An exposed histidine stood out on one helix of the target, a CesD/SycD/LcrH family type III secretion system chaperone from Pandoraea. In the starting complex it sat among aromatic and leucine side chains of the binder, an antibody Fv. The structures and binding effects described here all came from prediction, and none was measured at the bench.

Target: MIPSAAVDVARQQKGIEMRPEAPHSDPEDRAAFLHACARYDAGDHESAVTHLTALLRKRPLHLGALKLLGYALYEREAYALAASPLITAAMLDSEDPEPAYVAACCLIKTQDVELARSVLQAVAEISRRIPLHAEFGLRARQLLATL

Starting design: VH: QVQLQQSGADLVRPGASVKLSCTASGFPFFQFSMHWVKQRPEQGLEWIGRIKIRQKKTKYAPKFQDKATLTADTSSNTAYLQLSSLTSEDTAVYYCGRIWIATSWGQGTTLTVSS VL: DIVMTQSQKLMSTSVGDRVSITCKASQIISNFLAWYQQKPGQSPKPLIYLTSFRFTGVPDRFTGSGSGTDFTLTINNVQSDDLADYFCLQLSQMPLTFGAGTKLELK

Predicted complex (target, then binder):
């Protein structure tokens, strides 16, 4: 059984809460992301993956889509595929430990233990600096202890 | 499966404050915004505001700017709506939900403000 | 604020009928429009998002259409279980705003 914490999804639903005056947002991209979120939240992770993959071909660095794609792939137990978008999201949002934590979970599932250890150490460091993320620090240290 | 469980009905006096809760399961609480909606039979549904859980950033409808305070506790996966200086106009059903993405709502909390 | 207008507050129908519920926005909201169903004592149930996409579990007889400012929820082959309040929500900009609702009842 996968813990609910290991399935944490894209931070900031910013793309879902799009405003008309957002100068960088294409309305079609906003709608595509909202559609993918709706599929994910309904439990249709396969459909979410399809729509997020299409969006990321158009917008390769869309942070919300990278996170949600990784989480949807994680829910599909496609761990090898999930790790890459999650690591990319972690690099783009260095203050959010969740994508990195889920990526480490994926790496453990694919037997990439040394890389998982390195990623979990980074999660612990982020969480130490940012009190809001203390929960992920604890989870990361607990998971490290089992490796 | 996303689930949002709200606190039970509450009866409070005018002038008091109340804190309504909404506990999330079945999705990553930390990454999502939580929205709050007020419903009265004669005035319909009114959006109160939303909180971006990770940043603790809030946005309120102008009508609720001085009435409502949204907070969240990630360790308990719980979002809160605090209503201050209660009057009979605050008697309503209050919902939490992911309304911006339009996918799920809590069961609602009935608040009665009675002198 | 964007005002969402549902011009009919009450619509009477019979089982098997086709019903159209309308919603008009005071300014262009593109396709950022959702529809909800609500029965007494229950929370709103999502039906349609982005104007025309059904949420999982919503029967095919519910369809959404429209664009810009004019939107329609169509219920084909109305069932007794469809008797409820229906309201729209615009998701284009904050504050998010709801239509006042349309009650669908049996004649």
């Amino acid at each position: 059984m996968i813990p609910s914490a290991a399935v944490d999804v894209a931070r900031q639903q910013k793309g879902i809460e799009m405003r008309p005056e957002a100068p960088h947002s294409d309305p079609e991209d906003r709608a595509a992301f909202l559609h993918a979120c709706a599929r994910y939240d309904a439990g249709d992770h396969e459909s979410a993956v399809t729509h997020l993959t299409a969006l990321l071909r158009k917008r390769p660095l869309h942070l919300g889509a990278l996170k949600l794609l990784g989480y949807a792939l994680y829910e599909r137990e496609a761990y090898a595929l999930a790790a890459s978008p999650l690591i990319t999201a972690a690099m783009l949002d260095s203050e959010d430990p969740e994508p990195a934590y889920v990526a480490a979970c994926c790496l453990i599932k694919t037997q990439d233990v040394e890389l998982a250890r390195s990623v979990l150490q980074a999660v612990a460091e982020i969480s130490r600096r940012i009190p809001l993320h203390a929960e992920f620090g604890l989870r990361a240290r607990q998971l490290l202890a089992t490796l | 499966q996303v689930q949002l469980q709200q606190s039970g009905a509450d009866l409070v006096r005018p002038g008091a404050s109340v804190k309504l809760s909404c506990t999330a399961s079945g999705f990553p609480f930390f990454q999502f915004s939580m929205h709050w909606v007020k419903q009265r039979p004669e005035q319909g549904l009114e959006w109160i505001g939303r909180i971006k859980i990770r940043q603790k950033k809030t946005k309120y409808a102008p009508k609720f700017q001085d009435k409502a305070t949204l907070t969240a506790d990630t360790s308990s996966n719980t979002a809160y709506l605090q209503l201050s200086s209660l009057t009979s106009e605050d008697t309503a059903v209050y919902y939490c939900g992911r309304i911006w993405i339009a996918t799920s709502w809590g069961q609602g909390t009935t608040l009665t403000v009675s002198s | 604020d964007i005002v969402m207008t549902q011009s009919q507050k009450l619509m009477s129908t019979s089982v098997g009928d086709r019903v159209s519920i309308t919603c008009k926005a005071s300014q262009i909201i593109s396709n950022f429009l959702a529809w909800y169903q609500q029965k007494p004592g229950q929370s709103p149930k999502p039906l349609i998002y982005l104007t025309s996409f059904r949420f999982t579990g919503v029967p095919d007889r519910f369809t959404g259409s429209g664009s810009g400012t004019d939107f329609t929820l169509t219920i084909n082959n109305v069932q007794s279980d469809d008797l409820a309040d229906y309201f729209c929500l615009q998701l284009s900009q904050m504050p998010l705003t709801f239509g006042a609702g349309t009650k669908l009842e049996l004649k």

Binder residues carry HC or LC for the heavy or light chain, and all others belong to the target. Numbering is sequential along each chain and follows no antibody scheme.

## Variant 1: HC F29Y, HC K52D, HC I101L

HC I101, in CDR-H3, rested against target L34 and C37, while HC F29 in CDR-H1 and HC K52 in CDR-H2 had no lasting contact. The model estimated that the three mutations together boosted binding, and this became the working design.

HC Y29 only grazed target E98, and neither HC D52 nor HC L101 had a steady partner. The pose shifted, however, bringing HC Q1 against target A42, HC F30 against Y71 and HC I99 against C37. The gain may have come from this reseating, which could not be traced to one mutation.

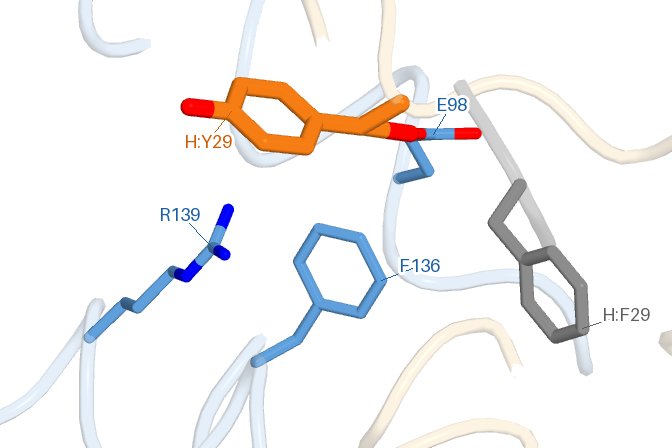
HC F29Y near target E98, F136 and R139, with the old binder laid onto the new pose, the old side chain gray, the new one orange and target residues blue. These views use one predicted model apiece and draw its polar contacts as dashes; the text goes by what most predictions agree on, which may be fewer bonds.

## Variant 2: LC N31D

LC N31, in CDR-L1, lightly brushed target A31. By the model's reckoning, the aspartate variant was a weaker binder than the working design, and it was dropped.

It could not be placed reliably. A charge may have been unwelcome beside the helix, but so light a contact did not explain the loss.

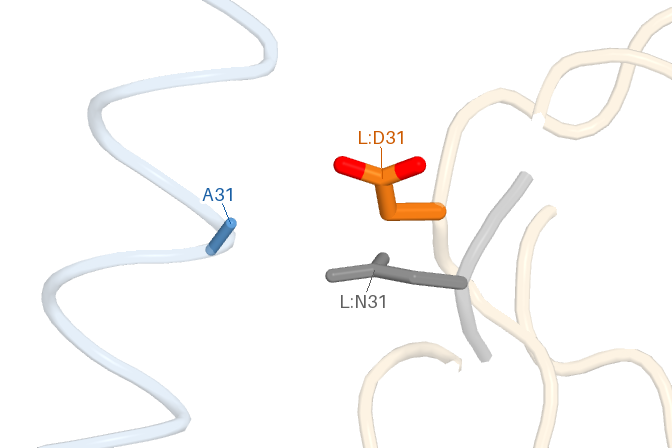
LC N31D beside target A31.

## Variant 3: HC W100Y

HC W100, in CDR-H3, lay against target R30 and L34. Modelled in complex with the target, the tyrosine variant was seemingly a stronger binder, and it was carried forward.

HC Y100 stayed on L34 but no longer packed against R30, and HC I99 left target C37. The smaller ring may have fitted more easily, though the contacts gave no clear reason for the gain.

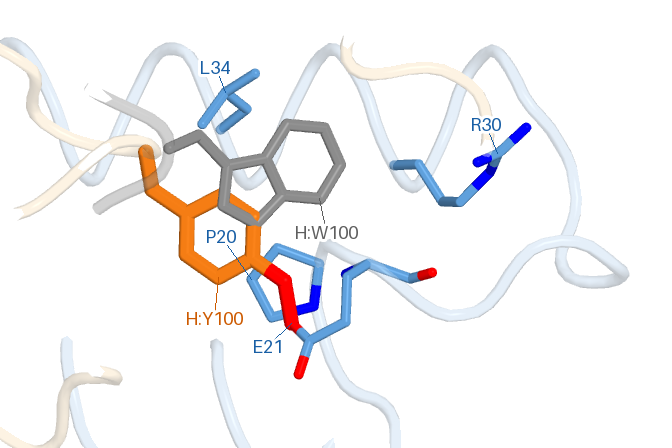
HC W100Y among target P20, E21, R30 and L34.

## Variant 4: HC Y100I, LC L91Y

HC Y100 leaned on target L34, which LC L91 in CDR-L3 only just reached. Here the pair of mutations lowered predicted binding, so neither was kept.

LC Y91 met L34 and made a backbone hydrogen bond with target R30, but HC I100 had no steady contact and LC L50 came off L34. Those losses probably outweighed what the new tyrosine added, although the two mutations were not separated.

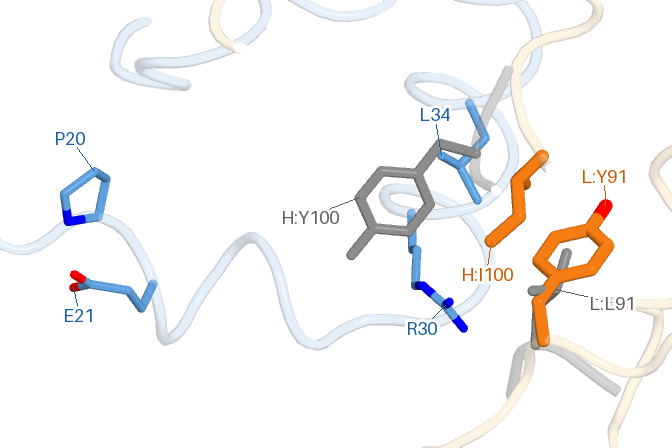
LC L91Y and HC Y100I with target P20, E21, R30 and L34.

## Variant 5: LC F32V

The ring of LC F32, in CDR-L1, covered target P27, R30, A31 and L34. Once the binder acquired valine there, the complex was predicted to be far less stable, and the phenylalanine stayed.

No dependable pose emerged. A short, branched valine probably could not span the neighbouring helical turns as the flat ring had.

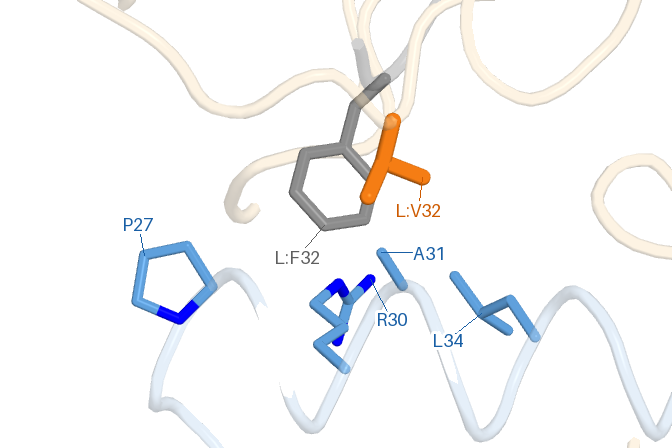
LC F32V facing target P27, R30, A31 and L34.

## Variant 6: HC R54S, LC F32L, LC Y49E

HC R54, in CDR-H2, formed a salt bridge with target E98, and LC F32 covered the patch from P27 to L34. The framework residue LC Y49 hydrogen-bonded to the exposed histidine, target H35, and lay against both it and A38. The model estimated that these mutations greatly diminished binding, and all were discarded.

The pose was uncertain. Removing a charge pair and two aromatic rings at once offered several plausible causes, none of them isolated.

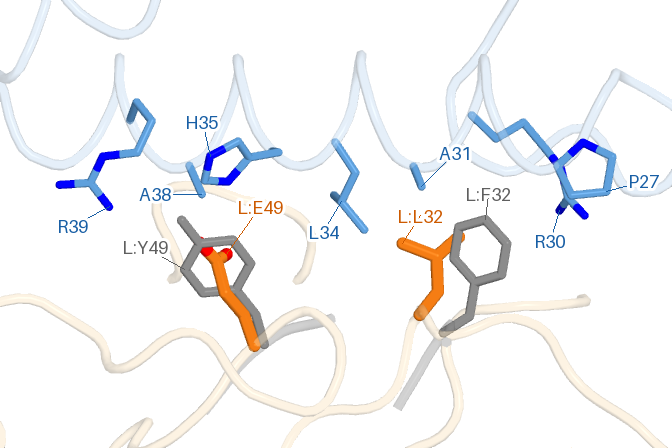
LC F32L and LC Y49E, laid onto the earlier design's pose, with target P27, R30, L34, H35 and A38.

## Variant 7: HC F30G, LC S30Y

HC F30, in CDR-H1, now sat against target Y40 and L68, while LC S30, in CDR-L1, skimmed target P27. By the model's reckoning, this variant was a stronger binder than the working design, which it replaced.

HC G30 made a backbone hydrogen bond to target E98, and LC Y30 settled on P27, a familiar pairing of aromatic ring and proline. HC Y29 gained packing against E98, while HC R50 came near the like charge of target R19. Glycine may have let the loop approach more closely, but either mutation could have supplied the gain.

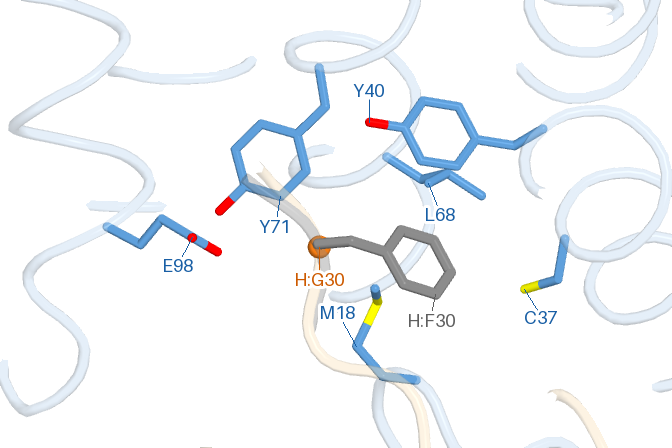
HC F30G with target Y40, L68, Y71 and E98.

## Variant 8: HC Y29W, HC F32V

In CDR-H1, HC Y29 nestled among target Y71, Y74, E98 and V102, with a backbone hydrogen bond to Y40, and HC F32 touched target M18 and Y40. The modelled variant seemed about equal as a binder, and the working design stood.

HC W29 kept the tyrosine's contacts and added target Y101 and F136. HC V32 found no steady partner, and a salt bridge that HC D52 had by then formed with target R19 disappeared. Gains and losses may have cancelled.

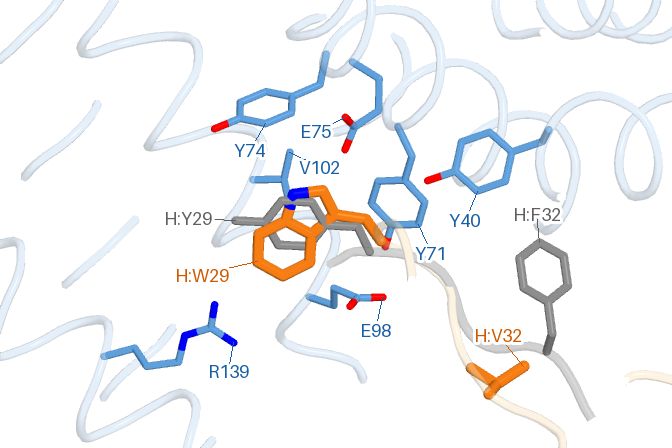
HC Y29W and HC F32V with target Y40, Y71, Y74, E98 and V102.

## Variant 9: LC Y49N

LC Y49 still hydrogen-bonded to target H35 and lay across H35 and A38. Here asparagine sharply lowered predicted binding and was rejected.

The model settled on no trustworthy pose. Asparagine can form hydrogen bonds, but it probably lacked the reach and ring surface needed from this framework position.

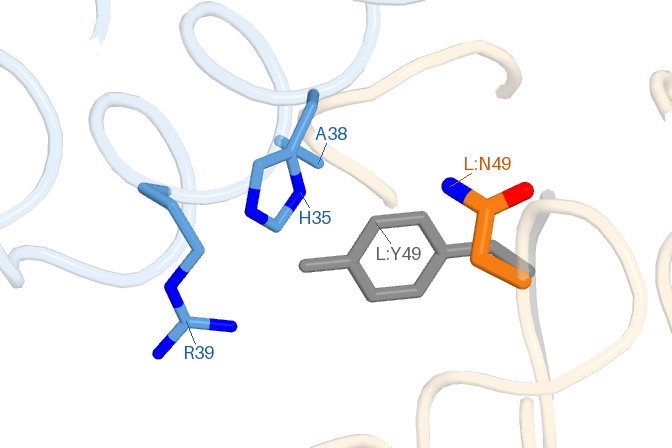
LC Y49N, laid onto the earlier design's pose, beside target H35, A38 and R39.

## Variant 10: LC L50Y

LC L50, in CDR-L2, was tucked between target A31, L34 and H35. With tyrosine in its place, the computed complex was much less stable, so leucine was retained.

The variant's placement was unreliable. The shallow, largely nonpolar notch beside A31 may have been too tight for a long, rigid ring with a polar tip.

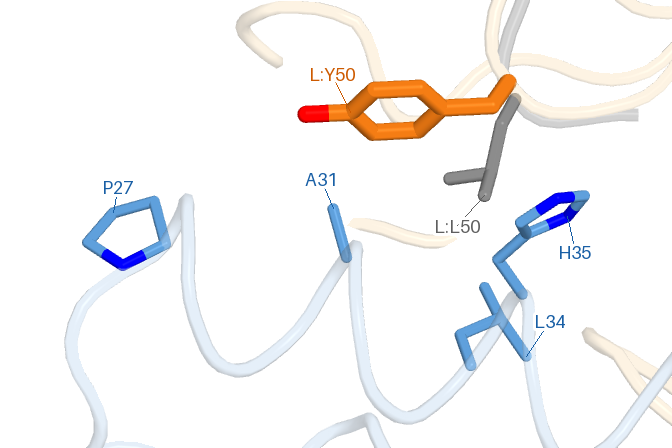
LC L50Y, laid onto the earlier design's pose, with target P27, A31, L34 and H35.

## Variant 11: HC G30A, HC S104T

HC G30 had its backbone hydrogen bond to target E98, and HC S104, in CDR-H3, had no persistent contact. The model estimated that the two mutations diminished binding, and they were set aside.

HC A30 touched target Y40 instead of bonding to E98, and HC T104 remained unengaged. Target R19 lost both its salt bridge with HC D52 and its closeness to HC R50. Even a methyl group may have disturbed the CDR-H1 backbone, though an effect of the threonine could not be excluded.

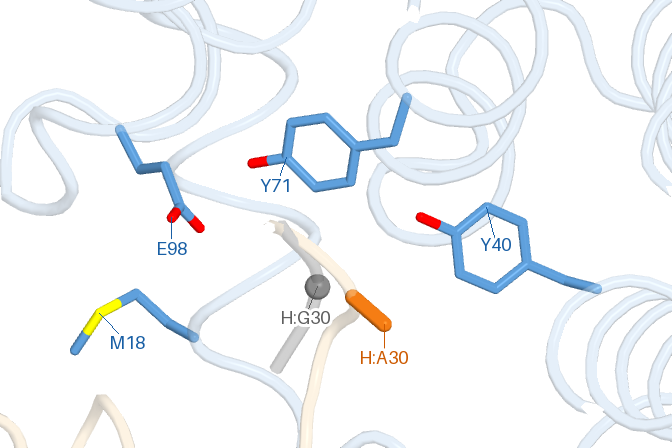
HC G30A with target M18, Y40, Y71 and E98.

## Variant 12: LC S92D

LC S92, in CDR-L3, made a backbone hydrogen bond with target R30. By the model's reckoning, the aspartate variant was the stronger binder, and it became the working design.

LC D92 preserved that bond and added a salt bridge to the same arginine. The gain likely came from placing a complementary charge where the backbone already held its partner.

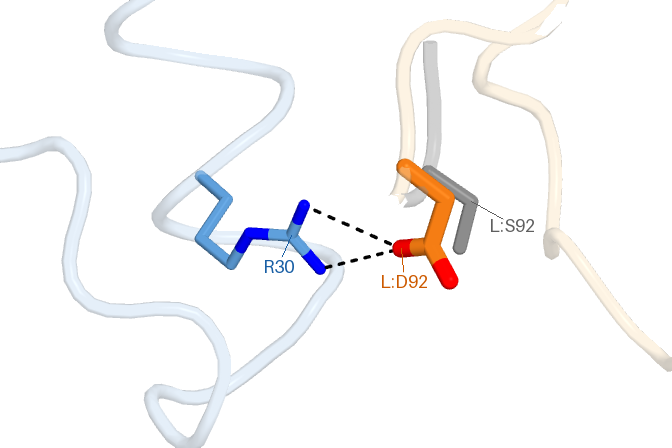
LC S92D beside target R30.

## Variant 13: HC T103D

HC T103, in CDR-H3, rested on target A38 and hydrogen-bonded to D41. Modelled with the target, the aspartate variant appeared a far weaker binder and was not adopted.

No convincing pose was found. Threonine offers a methyl group for packing and a hydroxyl to donate a hydrogen bond, whereas aspartate offers neither and probably repelled target D41.

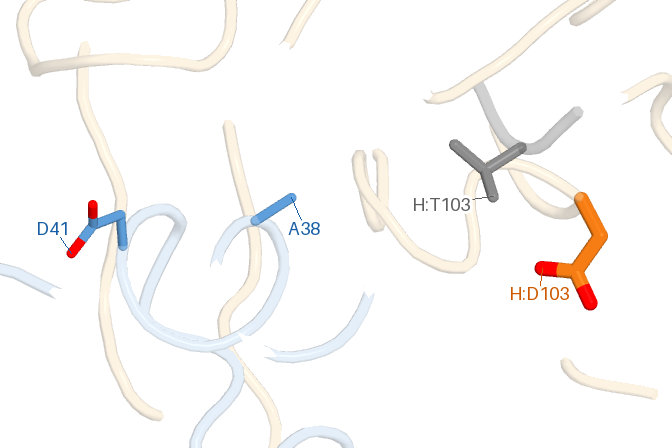
HC T103D with target A38 and D41.

## Variant 14: HC G30E, HC D52G, LC F32V

HC G30 bonded through its backbone to target E98, HC D52 paired with target R19, and LC F32 covered the patch from P27 to L34. Here the mutations lowered computed binding steeply, leaving the working design unchanged.

The complex could not be modelled with confidence. LC F32V had caused a large predicted loss alone and may have sufficed. A glutamate near E98 and the loss of R19's partner could have added to it.

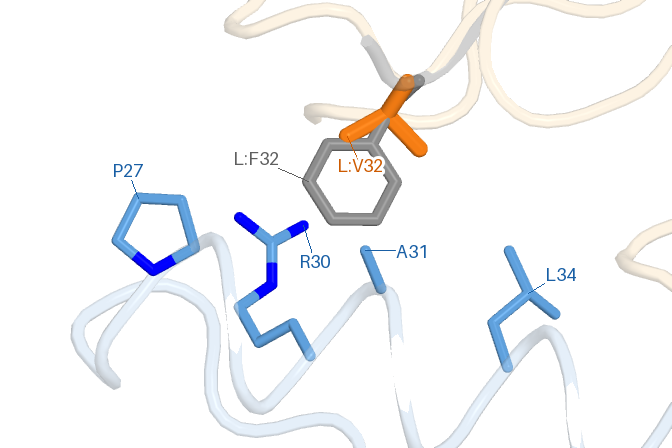
LC F32V, laid onto the earlier design's pose, with target P27, R30, A31 and L34.

## Variant 15: HC R54K, LC F53Y

HC R54 formed salt bridges with target D96 and E98 and lay along E98, while LC F53, in CDR-L2, touched target H35. With both mutations, the complex was expected to be about as stable as before, and neither was carried forward.

HC K54 kept the salt bridges, now packing against target D96 and H133, and LC Y53 stayed on H35. Preserving the positive charge and the ring was apparently enough.

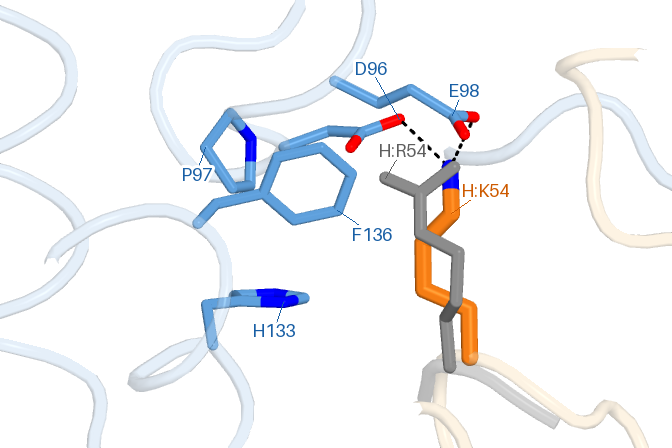
HC R54K with target D96, E98 and H133.

## Final design

The best design was variant 12, predicted to bind far better than the start, with a confidently modelled interface. It carried HC F29Y, HC F30G, HC K52D, HC W100Y, HC I101L, LC S30Y and LC S92D.

Final sequence: VH: QVQLQQSGADLVRPGASVKLSCTASGFPYGQFSMHWVKQRPEQGLEWIGRIDIRQKKTKYAPKFQDKATLTADTSSNTAYLQLSSLTSEDTAVYYCGRIYLATSWGQGTTLTVSS VL: DIVMTQSQKLMSTSVGDRVSITCKASQIIYNFLAWYQQKPGQSPKPLIYLTSFRFTGVPDRFTGSGSGTDFTLTINNVQSDDLADYFCLQLDQMPLTFGAGTKLELK

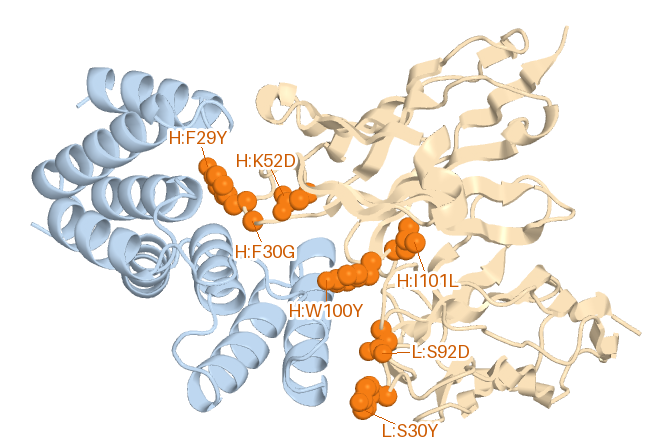
The whole final complex, with the target pale blue, the binder pale orange and side chains that differ from the start as orange spheres.

## What the predictions favored

Along the target helix from P27 to A38, the predictions favored closely fitted packing: an aromatic ring at LC 32, leucine at LC 50, and tyrosine at LC 49 against H35. Shrinking either ring or enlarging the leucine to tyrosine brought large predicted losses. At HC 100 they preferred tyrosine to tryptophan, and in the final model it covered target L34 and hydrogen-bonded to E21.

They also favored complementary charge. Aspartate at LC 92 suited target R30, while HC D52 paired with R19, HC R98 with D41, and arginine or lysine at HC 54 with D96 and E98. An aromatic at HC 29, glycine at HC 30 and tyrosine at LC 30 looked suitable too, though these were only changed alongside other positions. Acidic residues without an evident positive partner were best avoided, as at LC 31 and above all at HC 103, where the predictions favored a small hydrogen-bond donor facing target D41.